Researcher: The target is a YgjP-like metallopeptidase domain-containing protein from Methanomicrobia: MHQLVLIDEGKPLRLYRSSFEMNRACVGRGRETFIRWYREHARTILENRINRYKDRFAVQPTDLKVLDLKYRWGSCSQDGTLNFHWKTILAPMTVVDYIVVHEMAHLIEHNHTPEFWDLVGTVLSDYEKRKEWLERNGKYLDI

The starting antibody Fv is: VH: QVQLQESGPGLVAPSQSLSITCTVSGFSLRFQVDNWVRQPPGKGLEWLGMIFSDGSAAYNSALKSRLSISKDNSKSQVFLKMNSLHTDDTARYYCARQLKISEDYWGQGTTVTVSS VL: DIVLTQSPASLSASVGETVTITCRASGNILIALAWYQQKQGKSPQLLVYYARNLVDGVPSRFSGSGSGTQYSLKINSLQPDDFGSYYCQHLLNFPLTFGGGTKLEIK

Predicted structure:
């Protein structure tokens, strides 16, 4: 948990030296301001995680999108775009990595076949623990 | 709409170095990859290596000590360099860009002959 | 490194026949296999990705199948345009090796 400090000038919200700094003008819409920051920040985090695993996959994604997905944490479009729910980064990084690897494996196998899970397990040998955490706790991830 | 064109030296002497430029026009991707593949006369395809968008590369295991793949994103160019050429390196050299799993684009290839 | 063994190395067939080309991997490649067609004097063209998915525009008389270490490309009712060379390539891990090729000739 980070402290919140109000400032009189600058961006609506930034994370600086372990504290969130919110422009006083944005206090009346604080939740919306945080959500916007997380959506923008999530793209950077997710791109970094994709790059962490890129050399484990012969085929690369075409693009990355951070969206408000209604019924899932991520998807892989037929064109190779990886889509992620912005709330994904609220999970532990080990679970974020599982979600990333799961969607990257869809670049190879579209369906959740035994081959798909073998591929995920080749990259993350403990993926079942990460998957179980997400199944139990995913619905509670919110700010 | 992606087009690739290889440009190379044509004829090179043994023990010298080969440099081929792949010029890519059209659509670019954030995570794009480019491959180099060669084909000796009358023989099959041989994968040489791949370069990622960040400039890191993976190589054919047997040729790794002699290969270098690099790129210049500002000029939309990918480069293949091979040192210590042998007559067995005579081949048609292709570059190819994979945009997505179902869609790749190949250059027409350039023939390199290694002969004295 | 994973080695792909294609068979047959060459094949003669008539228009209208059905042919099957096989690709055997030295280790499990988890359906990460592509098939390419190369006509004389031309660049390779992708036909099938991930063992069984046809690229848009490829005629439905082509089909890919297989899993594990055994993969096949089947061409029903051969047409004149189908003659040429065929290559499998695995995409599981580096290096991304090709099979030795199969030359399909008109009888």
């Amino acid at each position: 948990m980070h402290q919140l400090v109000l400032i009189d000038e600058g961006k609506p919200l930034r994370l600086y030296r372990s504290s969130f700094e919110m422009n006083r003008a944005c206090v009346g819409r604080g939740r919306e301001t945080f959500i916007r920051w997380y959506r923008e920040h999530a793209r950077t985090i997710l791109e970094n995680r994709i790059n962490r695993y890129k050399d484990r996959f012969a085929v690369q994604p075409t693009d990355l999108k951070v969206l408000d997905l209604k019924y899932r944490w991520g998807s892989c479009s037929q064109d190779g775009t990886l889509n992620f729910h912005w709330k994904t980064i609220l999970a532990p990084m080990t679970v974020v990595d599982y979600i990333v690897v799961h969607e990257m494996a869809h670049l190879i196998e579209h369906n959740h076949t035994p081959e798909f899970w073998d591929l995920v397990g080749t990259v993350l040998s403990d993926y079942e623990k990460r998957k179980e955490w997400l199944e139990r706790n995913g619905k509670y991830l919110d700010i | 709409q992606v087009q690739l064109q290889e440009s190379g030296p044509g004829l090179v002497a043994p023990s010298q170095s080969l440099s081929i430029t792949c010029t890519v026009s059209g659509f670019s991707l954030r995570f794009q990859v480019d491959n180099w593949v060669r084909q000796p006369p009358g023989k099959g395809l041989e994968w040489l290596g791949m370069i990622f968008s960040d400039g890191s590369a993976a190589y054919n295991s047997a040729l790794k000590s002699r290969l270098s793949i690099s790129k210049d994103n500002s000029k939309s160019q990918v480069f293949l360099k091979m040192n210590s050429l042998h007559t067995d390196d005579t081949a048609r050299y292709y570059c190819a860009r994979q945009l997505k799993i179902s869609e790749d684009y190949w250059g027409q290839g350039t023939t390199v002959t290694v002969s004295s | 490194d994973i080695v792909l063994t294609q068979s047959p190395a060459s094949l003669s067939a008539s228009v209208g026949e059905t042919v099957t080309i096989t690709c055997r991997a030295s280790g499990n490649i988890l359906i990460a296999l592509a098939w390419y067609q190369q006509k004389q004097g031309k660049s390779p063209q992708l036909l099938v990705y991930y063992a069984r998915n046809l690229v848009d525009g490829v005629p439905s008389r082509f089909s890919g199948s297989g899993s594990g270490t055994q993969y096949s490309l089947k061409i029903n009712s051969l047409q004149p345009d189908d003659f040429g060379s065929y290559y499998c390539q695995h995409l599981l891990n580096f290096p991304l090796t090709f099979g030795g090729g199969t030359k399909l000739e008109i009888k």

Modeller: The structures and binding effects are all model predictions, so experiments might show something different.

Researcher: Numbering sequentially along the heavy (H:) and light (L:) chains, the first variant has H:Leu29Tyr and H:Arg30His. The leucine rests on target Thr62, and the arginine forms salt bridges with target Glu47 and Asp63, close to target Arg43. What happens?

Modeller: Predicted binding is reduced, so the starting design remains the parent sequence. The variant cannot be placed reliably on the target. Histidine is mostly neutral and would probably give up the salt bridges, but the tyrosine may also contribute.

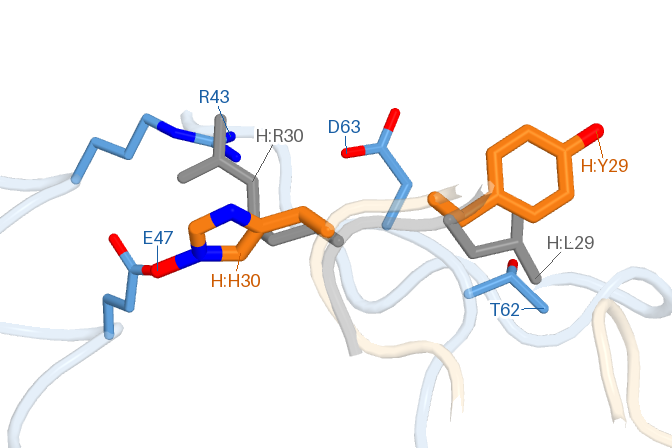
H:Arg30His and H:Leu29Tyr, with old side chains in gray, new ones in orange, and target Arg43, Glu47, Thr62 and Asp63 in blue. Here and below, any dashes link polar atoms that lie close in one sampled model; a bond that most other predictions lack is treated as absent in the text.

Researcher: H:Phe52 lies against target Lys54 and Gln60. What does H:Phe52Gln do?

Modeller: It is predicted to weaken binding greatly and is dropped. No dependable bound structure emerges. The ring probably offers those long target side chains a broad surface that a flexible, polar glutamine cannot supply.

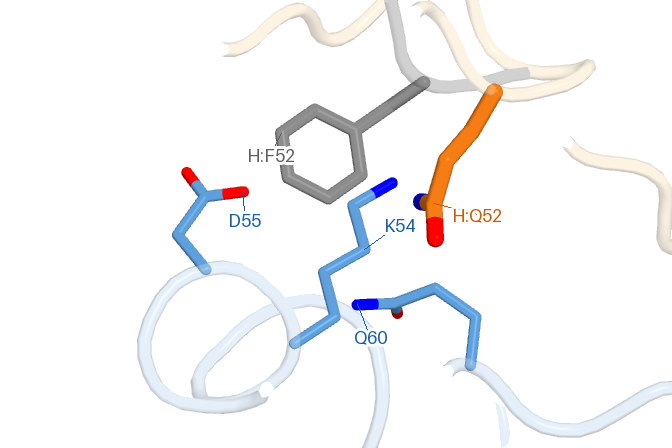
H:Phe52Gln with target Lys54, Asp55 and Gln60.

Researcher: And H:Val33Leu, where the valine touches target Gln60?

Modeller: The predicted effect is negative, so valine stays. The leucine's contacts are uncertain, though its branching, farther from the backbone, may fit this spot poorly.

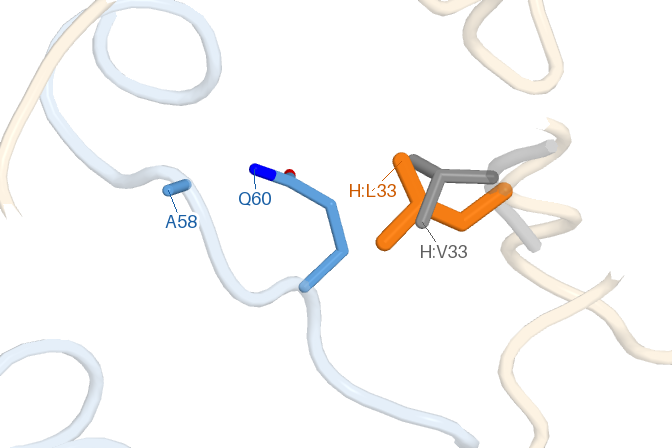
H:Val33Leu beside target Ala58 and Gln60.

Researcher: L:Leu96 sits against target Ala58. How does L:Leu96Trp fare?

Modeller: It is expected to reduce affinity sharply, and the parent sequence keeps leucine. There is no trustworthy geometry to inspect, but the much larger indole may lack room so close to the target loop.

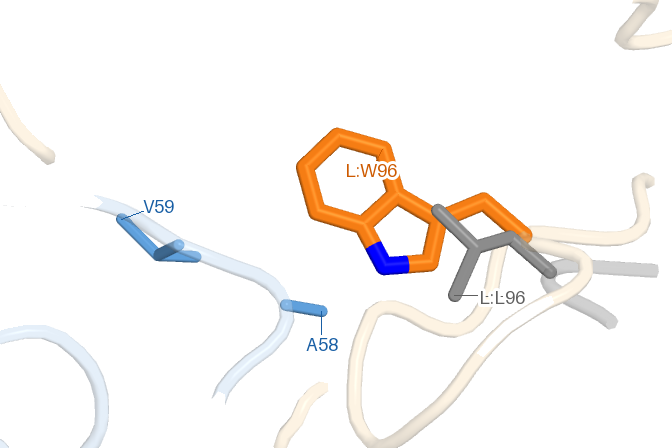
L:Leu96Trp with target Ala58 and Val59.

Researcher: What about H:Phe31Ser, H:Ser56Thr, L:Leu30Phe and L:Ala32Phe together? H:Phe31 nestles among target Glu47, Ile50, Pro61, Asp63 and Leu64, and H:Ser56 hydrogen-bonds to target Lys54. L:Leu30 contacts target Asp118 and Leu119, while L:Ala32 grazes target Ile108.

Modeller: The modelled interface deteriorates, and none of these is kept. The bound arrangement is unclear. Replacing a well-surrounded ring with a small serine plausibly costs packing, although the combination does not isolate that effect.

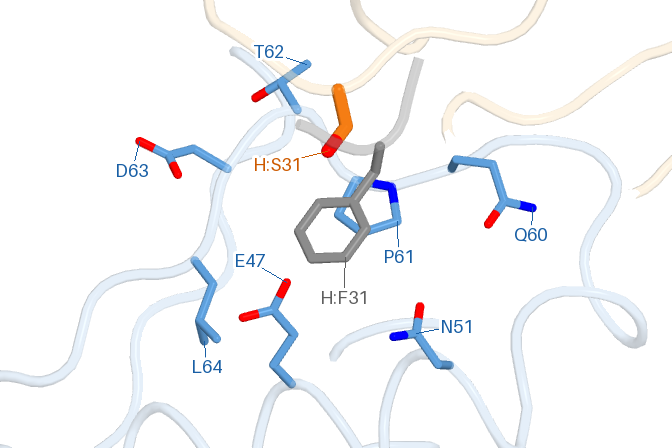
H:Phe31Ser, overlaid on the parent sequence's pose, with target Glu47, Asn51, Pro61, Asp63 and Leu64.

Researcher: Suppose H:Leu29Gln replaces the leucine on target Thr62, and H:Phe31Tyr changes that same ring beside target Ile50 and Leu64?

Modeller: The pair is predicted to weaken binding and is set aside. Neither new side chain can be located with confidence. Tyrosine's hydroxyl may be awkward in a partly hydrophobic site, or glutamine may lose the leucine's packing.

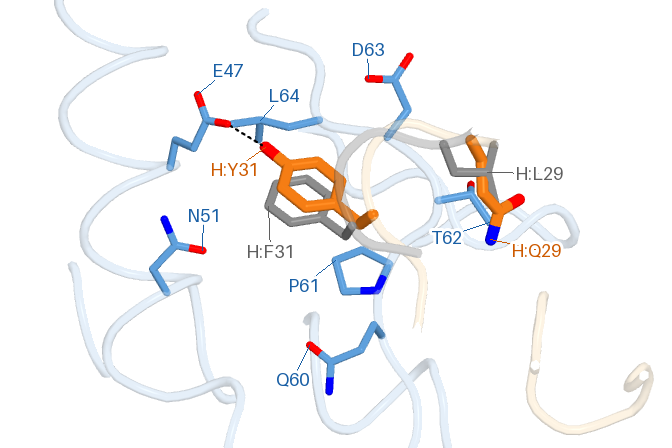
H:Phe31Tyr and H:Leu29Gln near target Glu47, Asn51, Pro61, Thr62 and Leu64.

Researcher: What if H:Phe31Trp alone changes the ring among target Glu47, Ile50, Pro61, Asp63 and Leu64?

Modeller: Predicted binding is improved, and this becomes the parent sequence. Tryptophan keeps those contacts and adds a hydrogen bond to target Asn51. Elsewhere, L:Ile31 comes against target Glu115. The indole probably suits the site because it combines an aromatic face with an NH donor, which phenylalanine lacks.

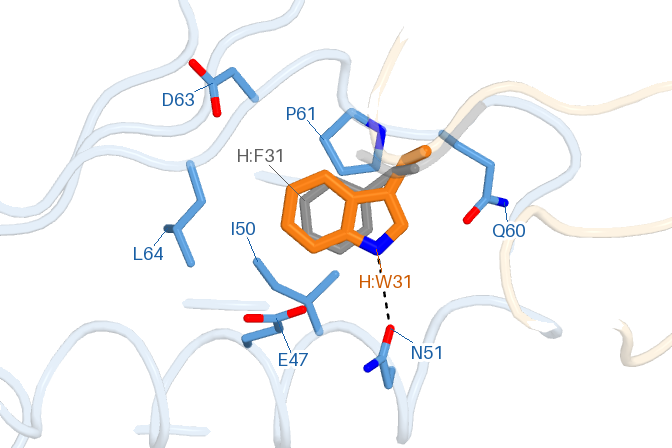
H:Phe31Trp among target Glu47, Ile50, Asn51, Pro61, Asp63 and Leu64.

Researcher: Consider H:Trp31Phe with L:Arg52Glu and L:Phe94Tyr. The tryptophan bonds to target Asn51, the arginine pairs with target Glu109, and L:Phe94 leans on target Asp55. What is the result?

Modeller: The predicted effect is negative, so the parent sequence stands. H:Phe31 retains the packing without the hydrogen bond, L:Glu52 has no stable partner, and L:Tyr94 meets target Ala58. L:Leu30 replaces L:Ile31 against target Glu115, and H:Val33 loses its packing with target Gln60. The missing hydrogen bond and salt bridge are both plausible causes.

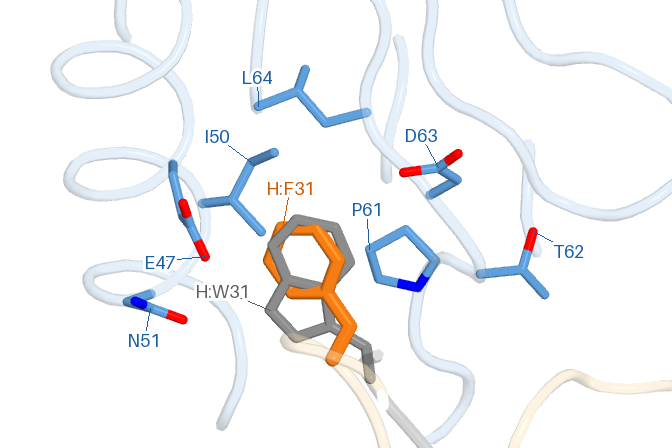
H:Trp31Phe with target Glu47, Ile50, Asn51, Pro61, Asp63 and Leu64.

Researcher: H:Arg30 now forms a salt bridge with target Glu47, still near target Arg43. How does H:Arg30Lys compare?

Modeller: It is expected to enhance affinity and is carried forward. Lysine preserves the salt bridge and also lies along target Glu47, while the close approach to target Arg43 disappears. It likely keeps the attraction with less repulsion between positive charges.

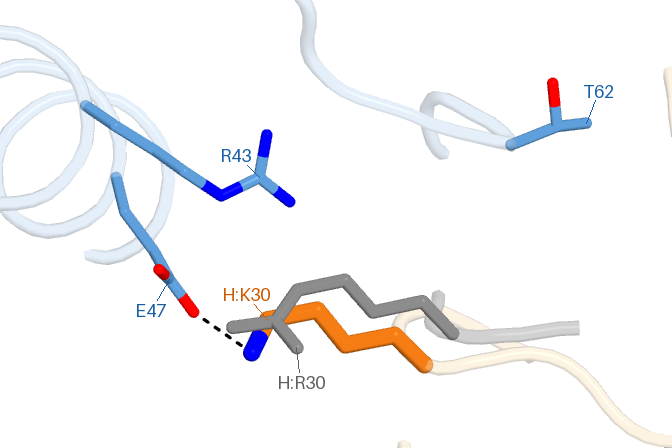
H:Arg30Lys beside target Arg43, Glu47 and Thr62.

Researcher: What follows from H:Phe52Trp, H:Ala58Leu and L:Phe94Tyr? Here H:Phe52 covers target Lys54, Asp55 and Gln60, H:Ala58 has no lasting contact, and L:Phe94 only brushes target Asp55, Phe57 and Ala58.

Modeller: The modelled interface improves, and all three enter the parent sequence. H:Trp52 has the same neighbours, L:Tyr94 settles on target Ala58, and H:Leu58 still finds no steady partner. H:Asp54 stops packing against target Lys54 but keeps their salt bridge. The broader ring or the better-seated tyrosine may help, though their contributions cannot be separated.

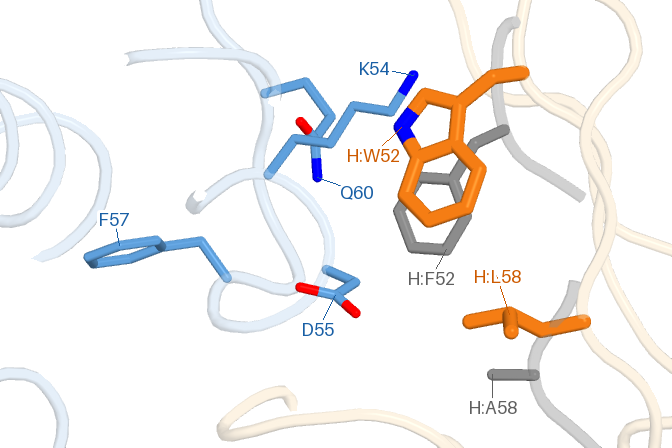
H:Phe52Trp and H:Ala58Leu with target Lys54, Asp55, Phe57 and Gln60.

Researcher: How about H:Trp31Tyr with H:Asp54Ser, changing the ring bonded to target Asn51 and the acid paired with target Lys54?

Modeller: Predicted binding is greatly reduced, and both are discarded. The model settles on no convincing complex. Serine cannot form a salt bridge, and tyrosine places its donor differently from tryptophan, so either change could be costly.

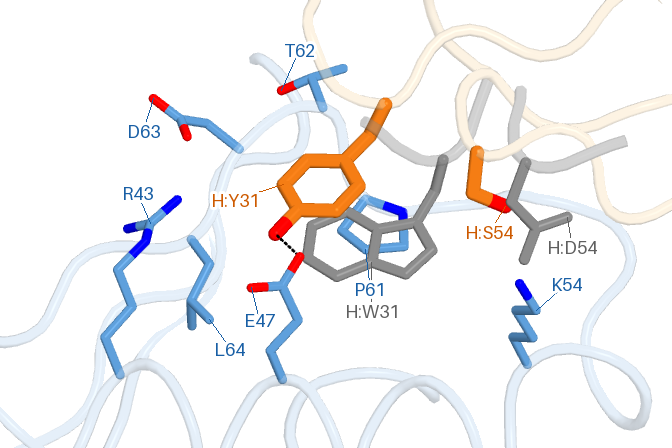
H:Trp31Tyr and H:Asp54Ser with target Glu47, Lys54, Pro61, Asp63 and Leu64.

Researcher: L:Ala32 currently has no persistent contact, and L:Asn93 just reaches target Ala58. What do L:Ala32Val and L:Asn93Phe do?

Modeller: Together they are predicted to strengthen binding, and both are kept. L:Val32 meets target Ile108, L:Phe93 lies against target Phe57 and Leu119, and H:Ser56 regains its hydrogen bond to target Lys54. The likely benefit is that previously little-used positions now cover hydrophobic target surface.

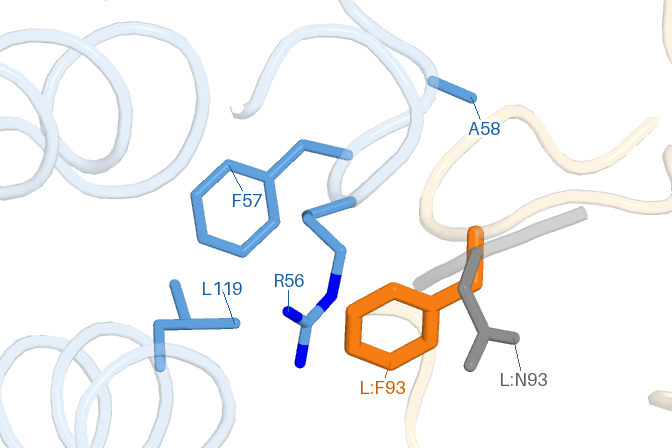
L:Asn93Phe with target Arg56, Phe57, Ala58 and Leu119.

Researcher: In the third heavy-chain binding loop, H:Ile101 contacts target Val59. What about H:Ile101Pro?

Modeller: Predicted binding is essentially unchanged, so isoleucine stays. Proline also contacts target Val59. H:Val33 gains packing with target Gln60, while H:Trp31 loses it with target Glu47 and L:Val32 with target Ile108. These shifts may roughly cancel.

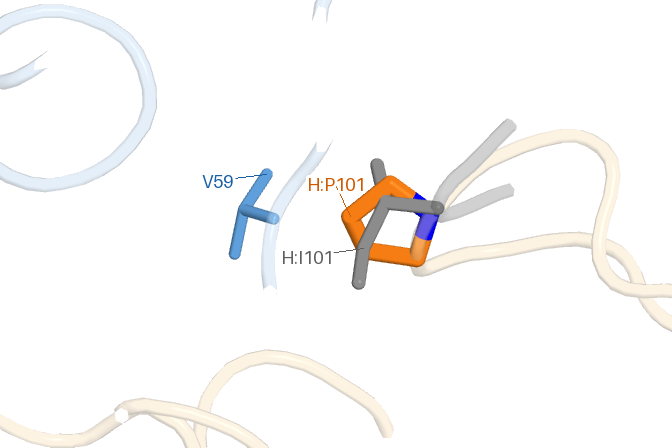
H:Ile101Pro beside target Val59.

Researcher: And H:Ser56Asn, at the serine that hydrogen-bonds to target Lys54?

Modeller: The predicted effect is about neutral, and the mutation is not adopted. Asparagine only skims that lysine. The hydrogen bond seems to matter little, perhaps because H:Asp54 already provides a charged partner.

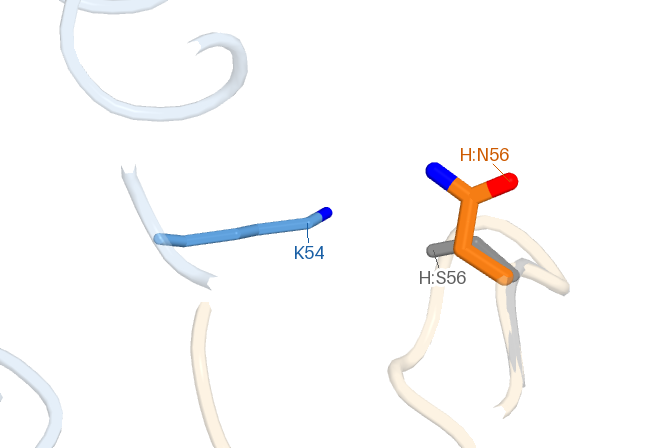
H:Ser56Asn beside target Lys54.

Researcher: Take H:Val33Gln, H:Ser56Gln, H:Ile101Pro and L:Leu91Tyr. H:Val33 lightly touches target Gln60, H:Ser56 bonds to target Lys54, H:Ile101 rests on target Val59, and L:Leu91 grazes target Ala58 and Val59. How does this variant do?

Modeller: The predicted effect is positive, making it the parent sequence. H:Gln33 hydrogen-bonds to the backbone of target Ala58 and lies against target Gln60. L:Tyr91 covers target Val59, which H:Pro101 now hardly reaches, and H:Gln56 only brushes target Lys54 and Asp55. L:Tyr94 gains contact with target Phe57, while L:Val32 loses target Ile108.

H:Gln33 and L:Tyr91 are plausible contributors, though neither is isolated. Glutamine's amide can bond to the backbone as leucine's side chain cannot, which may explain the contrast with H:Val33Leu.

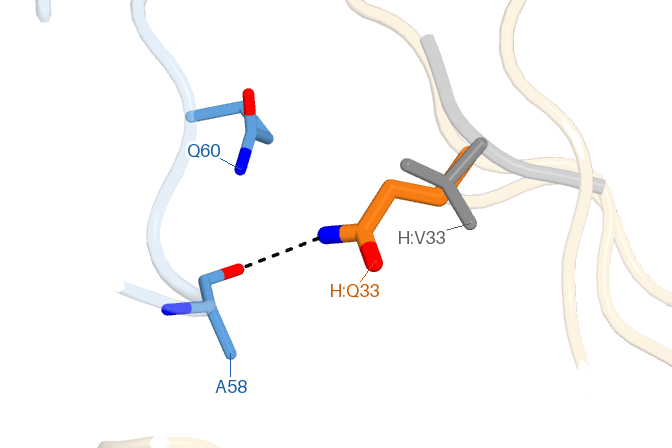
H:Val33Gln with target Ala58 and Gln60.

Researcher: Which design is best overall?

Modeller: That last variant, whose predicted binding is greatly improved over the start and whose interface is modelled with confidence. It carries H:Arg30Lys, H:Phe31Trp, H:Val33Gln, H:Phe52Trp, H:Ser56Gln, H:Ala58Leu, H:Ile101Pro, L:Ala32Val, L:Leu91Tyr, L:Asn93Phe and L:Phe94Tyr.

Its sequence is: VH: QVQLQESGPGLVAPSQSLSITCTVSGFSLKWQQDNWVRQPPGKGLEWLGMIWSDGQALYNSALKSRLSISKDNSKSQVFLKMNSLHTDDTARYYCARQLKPSEDYWGQGTTVTVSS VL: DIVLTQSPASLSASVGETVTITCRASGNILIVLAWYQQKQGKSPQLLVYYARNLVDGVPSRFSGSGSGTQYSLKINSLQPDDFGSYYCQHYLFYPLTFGGGTKLEIK

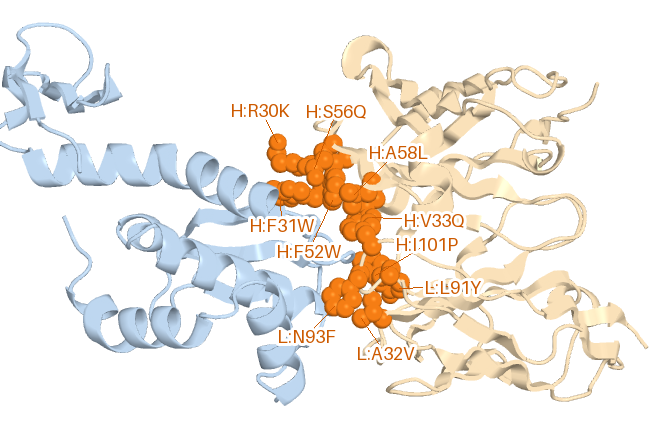
The whole final complex, with the target in pale blue, the binder in pale orange, and side chains that differ from the start as orange spheres.

Researcher: What does this target want from a binder?

Modeller: The predictions favor aromatic packing along the target loop from Lys54 to Thr62 and its neighbouring helices, supported by well-placed polar groups. The clearest evidence, from single mutations, is for H:Trp31, which packs near target Ile50, Pro61 and Leu64 while bonding to target Asn51, and H:Lys30, which pairs with target Glu47 without crowding target Arg43. They also favor a large ring like H:Trp52 over target Lys54, Asp55 and Gln60.

Combined mutations give less direct support to an acid, H:Asp54, opposite target Lys54, and an amide, H:Gln33, reaching the backbone of target Ala58. They likewise favor the rings of L:Tyr91, L:Phe93 and L:Tyr94 across target Phe57, Ala58, Val59 and Leu119. Nearby, L:Leu30 and L:Leu92 cover target Ile108, the backbone of L:Leu92 bonds to that of target Ala58, and L:Tyr50 bonds to the backbone of target Leu107.

The predictions argue against glutamine at H:52, tryptophan at L:96 and leucine at H:33. Serine or tyrosine at H:31, histidine at H:30, glutamate at L:52 and replacements of H:Leu29 also look unfavorable, but each appears only alongside other mutations, so those warnings are less certain.